Target, the omega subunit of DNA-directed RNA polymerase from Lentisphaera: MENSYIANALEVIGDKNVLVNLAAKRASQINKGDHPLIDTPRDAHNRPLVLSTLEIALIEIAEGKVTFEHIEA

Starting binder, a 121-residue nanobody: QVQLQESGGGLVQPGGSLRLSCAASGRLFNIRAMSWFRQAPGKEREFVATALWGSGGTFYADSVQGRFTVSRDNAKNTVYLQMNSLKPEDTAVYYCAIVLPPSRGSISRYWGQGTQVTVSS

Folding the sequences together gives this model.
Amino acid sequence: MENSYIANALEVIGDKNVLVNLAAKRASQINKGDHPLIDTPRDAHNRPLVLSTLEIALIEIAEGKVTFEHIEA
Amino acid sequence: QVQLQESGGGLVQPGGSLRLSCAASGRLFNIRAMSWFRQAPGKEREFVATALWGSGGTFYADSVQGRFTVSRDNAKNTVYLQMNSLKPEDTAVYYCAIVLPPSRGSISRYWGQGTQVTVSS
């Protein structure tokens, strides 16, 4: 996993525990068919990056796009 | 180049309420989030709440969940913290922070000066 994705998302969220829970939940939603909130980033040759669902979730969080809907305990 | 102005702190009795405000000014492009942290005497600064700026959710530390509400006014670049059911352990200096997109070699997080909240009888 790219350390800069984690660091950027942590900077935005402000708490590691919140980040871990949010990123895991969001990655699970994408795995189940939710549409990503970002366009796939591209490399310097304009080719789409190959990203895991967790990496996608971290980028979404870093861009301030993810909502965390509270799930009943 | 980024200035944060907190206000709304003060002295309040246990069970009381306060509303903090933090207005951001300066070079504010594509704000990602605004957040609240606090630091009690002799303790490390701890996370309180974050409001994501775009389509944005709100997130809280466990210790304040259900008592505090973070909200934002995007037009005024202002974040608020409504603090209800205050307890003596909420006593701290409350700091506002803002996160902007990364730039060339620059840190993306800026801090305010802090506002004192004291919960005491």
């Amino acid at each position: 996993m790219e350390n800069s994705y984690i660091a950027n998302a942590l900077e935005v969220i402000g708490d590691k525990n919140v980040l871990v829970n949010l990123a895991a939940k969001r990655a699970s939603q994408i795995n189940k068919g939710d549409h990503p909130l970002i366009d796939t980033p591209r490399d310097a040759h304009n080719r789409p990056l190959v990203l895991s669902t967790l990496e996608i979730a971290l980028i979404e969080i870093a861009e301030g796009k993810v909502t965390f809907e509270h799930i009943e305990a | 180049q980024v200035q944060l102005q907190e206000s709304g702190g003060g002295l309040v009795q246990p069970g009381g309420s306060l509303r903090l405000s933090c207005a951001a000014s300066g070079r504010l492009f594509n704000i990602r989030a605004m957040s609240w942290f606090r630091q009690a005497p002799g303790k490390e600064r701890e996370f309180v709440a974050t409001a994501l700026w775009g389509s944005g959710g709100t997130f809280y530390a466990d210790s304040v969940q259900g008592r505090f509400t973070v909200s934002r006014d995007n037009a005024k670049n202002t974040v608020y913290l409504q603090m209800n059911s205050l307890k003596p352990e909420d006593t701290a200096v409350y700091y506002c922070a803002i996160v902007l997109p990364p730039s060339r070699g620059s840190i993306s997080r800026y801090w305010g000066q802090g506002t004192q909240v004291t919960v005491s009888s």

The site took in the target's helical residues Asn8, Glu11, Val12, Ile13, Val18, Leu22, Ala62 and Glu63, plus loop residues Gly14, Asp15 and Gly64 through Phe68. Numbering is sequential along each chain, with no antibody scheme. Every structure and outcome here was computed, and none was measured in an assay.

The nanobody initially met this site with all three CDRs and with framework residues Phe37 and Phe47, which lay against the target's Gly14. Each mutant was made from the best design so far, called the parent, and compared with it. Mutated positions always belong to the binder.

Carrying aspartate in place of Arg32 and lysine in place of Arg109, the first mutant was predicted to bind far more weakly than the parent. In CDR1, Arg32 had hydrogen-bonded to the backbone of the target's Ala62 and rested on Glu63. In CDR3, Arg109 had held Glu11 through a salt bridge, packing and a hydrogen bond to its backbone. The mutant had no reliable placement. Aspartate may have been repelled by Glu63, and lysine offers fewer hydrogen-bonding options than arginine, but the effects could not be separated.

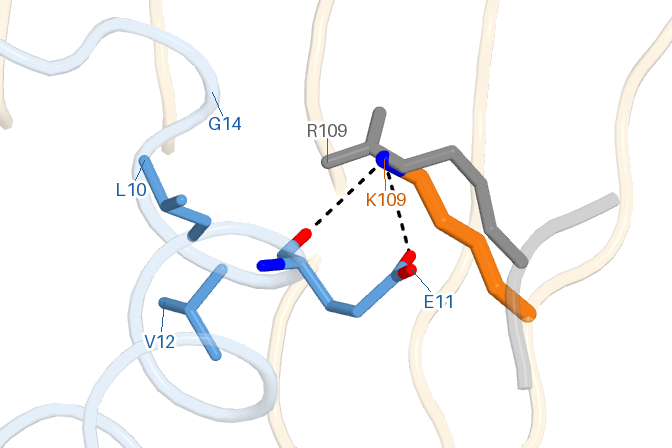
Lysine in place of Arg109 near the target's Glu11 and Val12, with the old side chain gray, the new one orange and target residues blue. Dashes in these pictures mark polar contacts in a single prediction; the text follows the consensus of the predictions, so the two can differ.

When glutamine in place of Val99 was modeled, the complex was severely destabilized. This CDR3 valine had sat against the target's Val12, one small hydrophobic group on another. No dependable pose emerged with glutamine, whose longer, polar side chain probably suited that spot poorly.

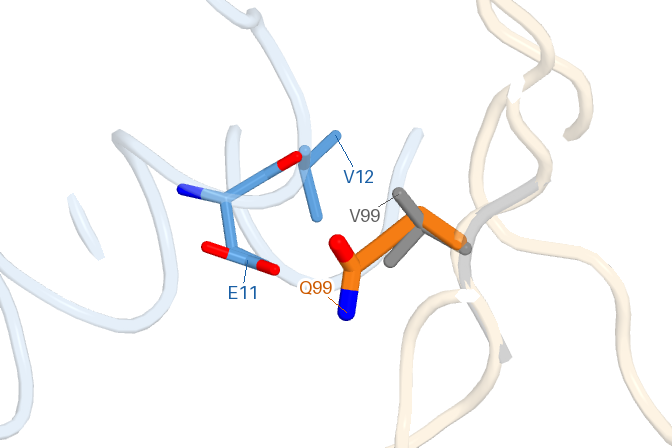
Glutamine in place of Val99, laid onto the parent's pose beside the target's Glu11 and Val12.

Set against the parent, threonine in place of Ala33 came out far worse in the prediction. Ala33, in CDR1, had also touched the target's Val12, and the mutant could not be placed with confidence. Threonine adds only a methyl and a hydroxyl, which suggested little room for branching or polarity there.

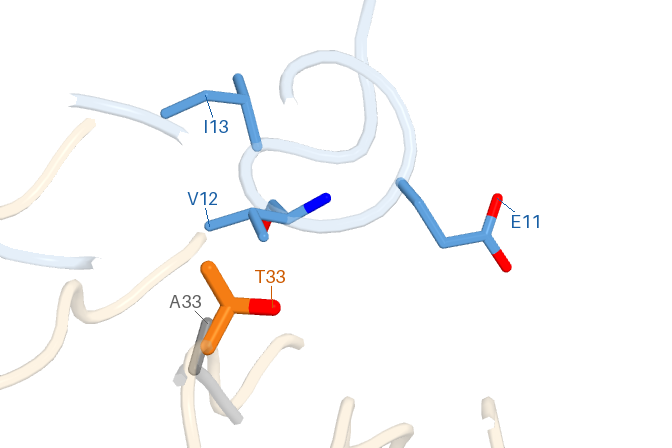
Threonine in place of Ala33, laid onto the parent's pose near the target's Val12 and Ile13.

The combination of tyrosine in place of Arg32, asparagine in place of Thr50 and aspartate in place of Gly54 hurt predicted binding badly. It removed the arginine that reached the target's Ala62 and the CDR2 threonine that lay on Ile13 and hydrogen-bonded to its backbone. Gly54 had no steady contact, though an acid there might have clashed electrostatically with the target's Glu63. With the pose uncertain, no one mutation could be blamed.

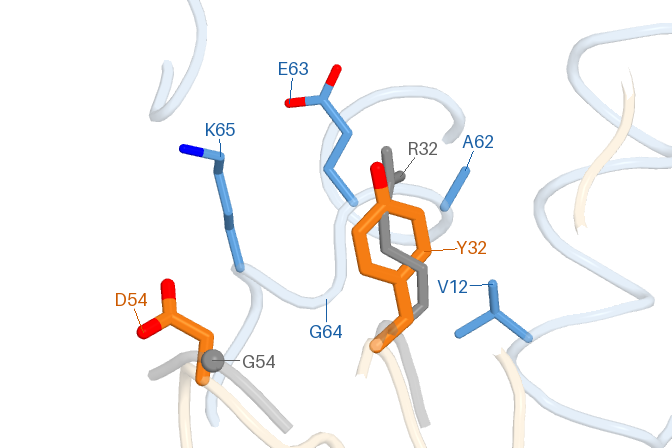
Tyrosine in place of Arg32 and aspartate in place of Gly54, with the target's Ala62, Glu63 and Gly64.

Given phenylalanine in place of Ile107, the binder was expected to hold the target more strongly. The CDR3 isoleucine had made no consistent contact. Phenylalanine packed against the target's Asn8, Val12 and Ala62, and its backbone hydrogen-bonded to Asn8. In CDR2, Ser55 also gained a main-chain hydrogen bond with the target's Gly64. The broad ring seemingly covered surface that isoleucine had left unused. This mutant became the parent.

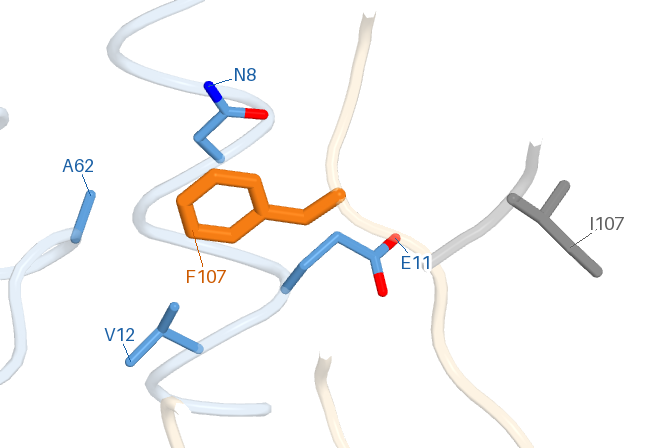
Phenylalanine in place of Ile107, with the earlier binder laid onto the new pose, near the target's Asn8, Val12 and Ala62.

As a result of leucine in place of Ser35, proline in place of Leu52 and arginine in place of Phe107, predicted affinity fell steeply. Ser35 had only grazed the target's Val12, Leu52 had leaned on Gly64, and Phe107 had supplied the new aromatic contact. No convincing complex formed. Crowding at 35, a distorted CDR2 and a charge against Val12 were all possible causes.

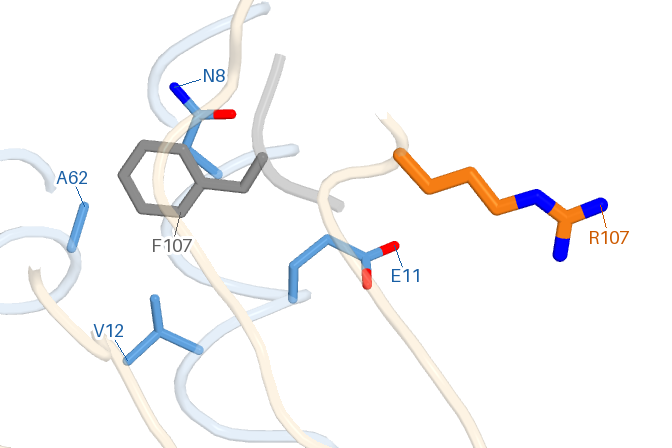
Arginine in place of Phe107, laid onto the parent's pose near the target's Asn8, Val12 and Ala62.

With alanine in place of Gly54 and lysine in place of Pro101, the nanobody was predicted to be a stronger binder. Glycine had brushed the target's Gly64, and alanine brushed Glu63 as well, while position 101 made no steady contact before or after. Arg32 picked up packing on the target's Val12, but Phe107 lost its hydrogen bond to Asn8. These small shifts did not clearly explain the gain. Both mutations were carried forward.

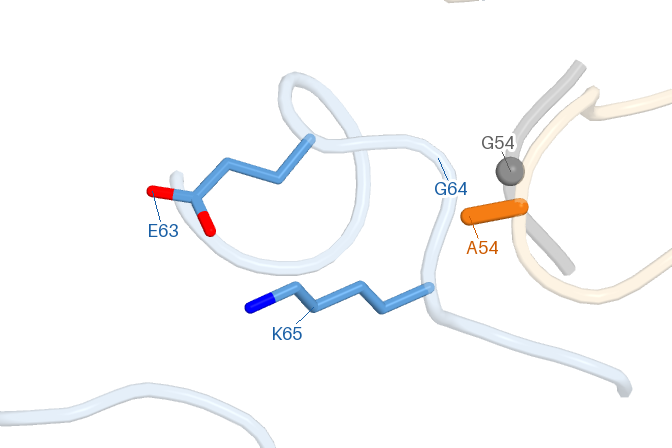
Alanine in place of Gly54, beside the target's Glu63, Gly64 and Lys65.

Modeling arginine in place of Leu52 greatly destabilized the complex. The leucine had nestled against the target's Gly64 and Val66, and the mutant found no trustworthy pose. A long, charged side chain was probably hard to accommodate on that nonpolar stretch of loop.

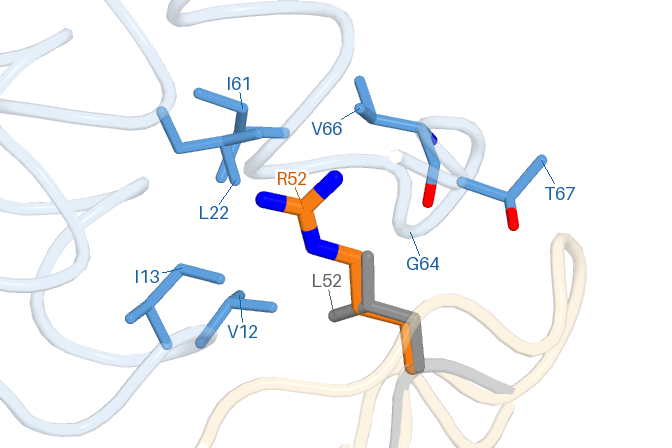
Arginine in place of Leu52, laid onto the parent's pose near the target's Ile13, Gly64 and Val66.

Next to the parent, valine in place of Thr50 with tyrosine in place of Ala54 was computed to be about equivalent. Lacking a hydroxyl, valine gave up the hydrogen bond to the target's Ile13 and only skimmed Val12 and Ile13. Tyr54 made a main-chain hydrogen bond with the target's Gly64, and Ser55 gained packing on Val66. Meanwhile Leu52 lost Val66 and the binder's Phe59 lost Ile13. Gains and losses apparently balanced, and the parent was kept.

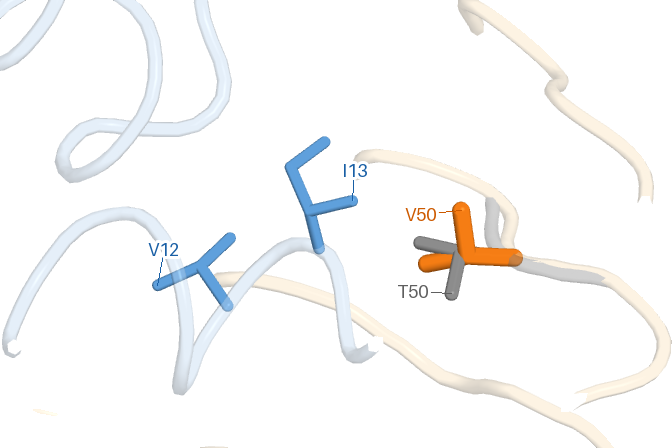
Valine in place of Thr50, next to the target's Val12 and Ile13.

The change to tryptophan in place of Gly57 and tyrosine in place of Phe107 hurt predicted binding. Where the CDR2 glycine had scarcely reached the target's Val66 and Thr67, tryptophan spread over those residues and Leu22, Phe68 and Ile71. Tyrosine kept the packing on Asn8 and Val12, extended it to Ala62 and hydrogen-bonded to that residue's backbone. Leu52 did lose the target's Val66, but the contacts otherwise failed to explain the decline. A larger interface was no guarantee of a better prediction.

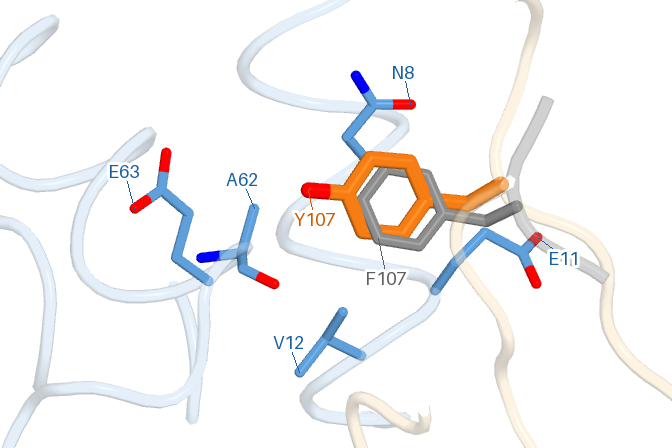
Tyrosine in place of Phe107, with the target's Asn8, Val12 and Ala62.

Edited to have proline in place of Leu52 and asparagine in place of Arg109, the binder was expected to bind much less strongly, and its position became uncertain. Proline restricts the backbone and probably could not reproduce leucine's fit against the target's Gly64 and Val66. Neutral asparagine could not form the salt bridge to Glu11. Either loss might have been enough.

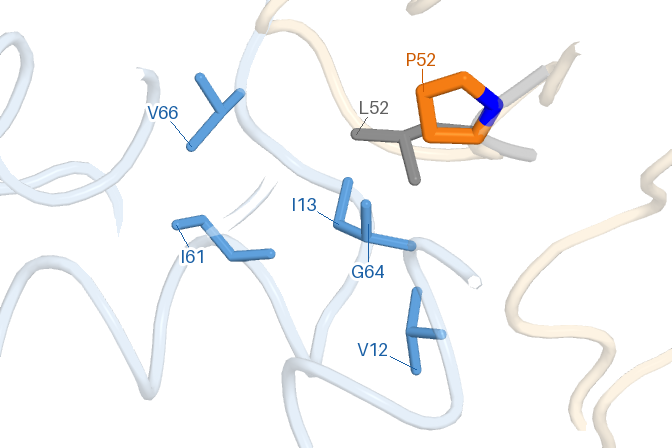
Proline in place of Leu52, laid onto the parent's pose near the target's Gly64 and Val66.

Following phenylalanine in place of Ser35 and lysine in place of Gly57, computed affinity dropped sharply. Both original residues were small and only just met the target, Ser35 at Val12 and Ile13, and Gly57 at Val66 and Thr67. The mutant yielded no reliable complex. Light contact need not mean free space, and either larger side chain may have got in the way.

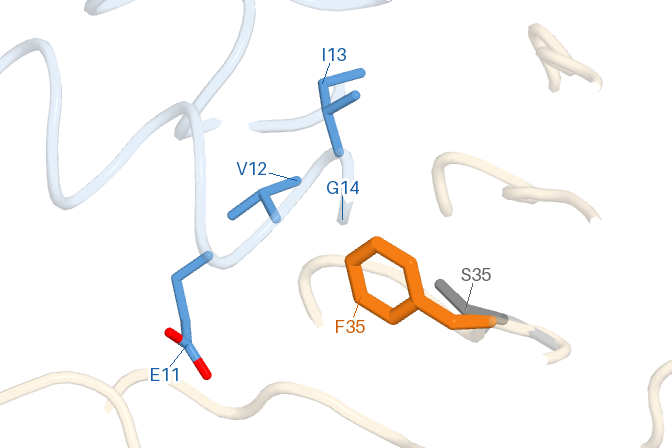
Phenylalanine in place of Ser35, laid onto the parent's pose near the target's Val12, Ile13 and Gly14.

Bearing valine in place of Ala33, tyrosine in place of Phe59 and aspartate in place of Arg109, the mutant was predicted to be a far weaker binder. Its pose was unresolved, but each mutation had a plausible cost. Valine, like threonine earlier, added a branch beside the target's Val12. Tyrosine brought a hydroxyl to the hydrophobic patch of Ile13, Val18 and Leu22 that Phe59 had covered. Aspartate put a negative charge where arginine had paired with Glu11.

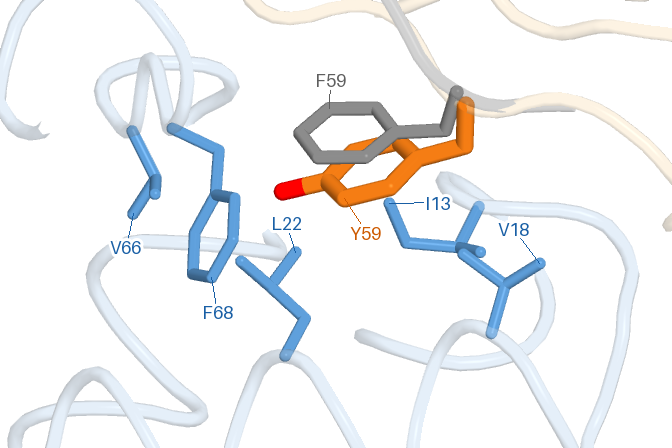
Tyrosine in place of Phe59, laid onto the parent's pose among the target's Ile13, Val18, Leu22 and Phe68.

When threonine in place of Ala54 and isoleucine in place of Phe59 were modeled together, the complex lost much of its stability and could not be confidently assembled. Ala54 had been marginal to the interface, and tyrosine had been accommodated there. Suspicion therefore fell more on isoleucine, which may have been too small for the target's Ile13, Val18 and Leu22 patch, though it was not tested alone.

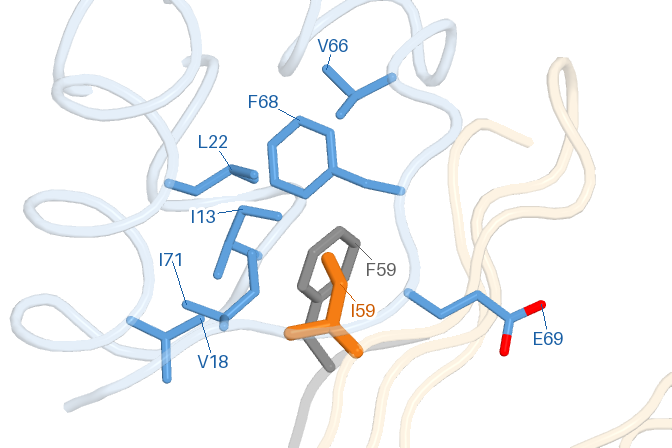
Isoleucine in place of Phe59, with the target's Ile13, Val18, Leu22 and Phe68.

Compared with the parent, isoleucine in place of Leu52 plus threonine in place of Arg109 was predicted to be far worse, with no settled pose. Isoleucine is as hydrophobic as leucine but branches closer to the backbone, which might have spoiled the fit on the target's Gly64 and Val66. Losing the salt bridge to Glu11 could equally have accounted for the result.

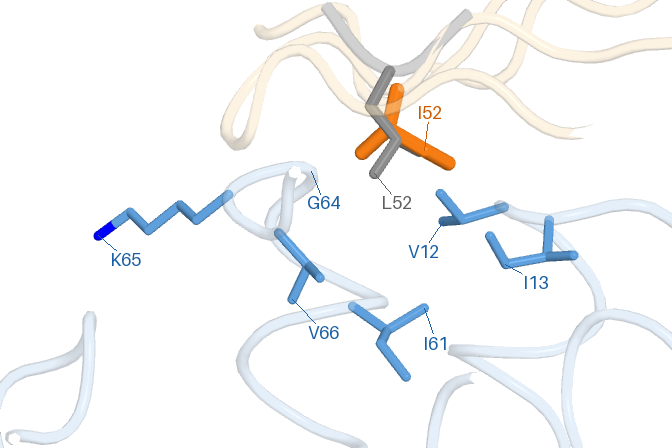
Isoleucine in place of Leu52, laid onto the parent's pose near the target's Gly64 and Val66.

The change to tyrosine in place of Ser35 was very damaging to predicted binding. This CDR1 serine had lain at the edge of contact with the target's Val12 and Ile13, and the mutant gave no credible placement. As a lone mutation, it supported the inference from the leucine and phenylalanine mutants that this position had no room for bulk.

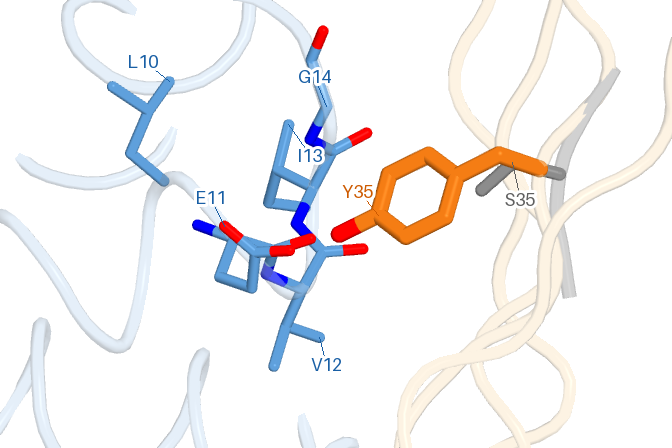
Tyrosine in place of Ser35, laid onto the parent's pose near the target's Val12, Ile13 and Gly14.

With aspartate in place of Phe29, valine in place of Thr50 and glycine in place of Arg104, the binder was expected to bind more strongly. Positions 29 in CDR1 and 104 in CDR3 had no steady target contact in either form. Valine again traded the hydrogen bond and packing at the target's Ile13 for a light touch on Val12 and Ile13. Phe59 lost Ile13, and Arg109 lost its packing on Glu11 while keeping the salt bridge. The contacts did not explain the improvement, and no single mutation could be credited. All three were kept.

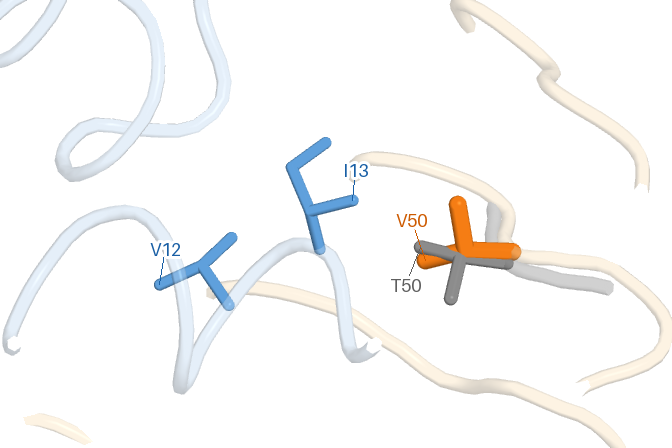
Valine in place of Thr50, beside the target's Val12 and Ile13.

That mutant was the best design overall, with a confidently modeled interface and far better predicted binding than the start. It carried Asp29, Val50, Ala54, Lys101, Gly104 and Phe107.

Final binder: QVQLQESGGGLVQPGGSLRLSCAASGRLDNIRAMSWFRQAPGKEREFVAVALWASGGTFYADSVQGRFTVSRDNAKNTVYLQMNSLKPEDTAVYYCAIVLKPSGGSFSRYWGQGTQVTVSS

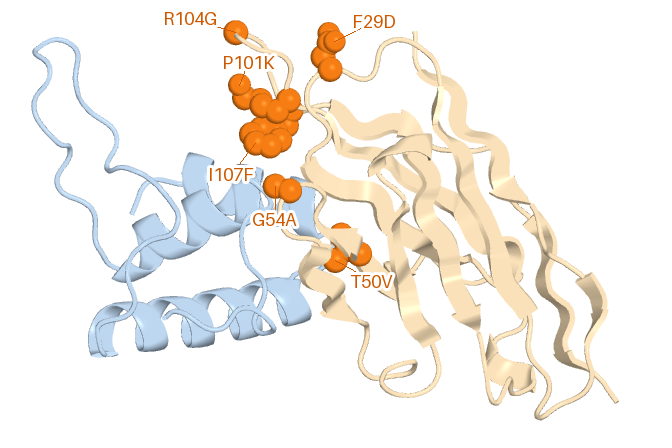
The whole final complex, with the target pale blue, the binder pale orange and side chains that differ from the start as orange spheres.

For this target, the predictions favored a close nonpolar fit around Val12, built from the binder's small Ala33, compact Val99 and aromatic Phe107. The phenylalanine was the only improvement traced to one mutation. They also favored Leu52 against the target's Gly64 and Val66, with Ser55 hydrogen-bonding to that loop's backbone. Phe59 covered the target's Val18, Leu22 and Phe68, while Phe37 and Phe47, never varied, lay over Gly14.

The favored designs kept Arg109 paired with the target's Glu11 and Arg32 bonded to the backbone of Ala62. Every replacement of these arginines or of Phe59 fared badly, though always alongside other mutations. Positions 50 and 54 were more forgiving, and the hydroxyl at 50 was dispensable.

The predictions argued most directly against branching at 33, a longer polar side chain at 99, bulk at 35 and positive charge at 52. Enlarging Gly57 found no support either, even when it added contacts.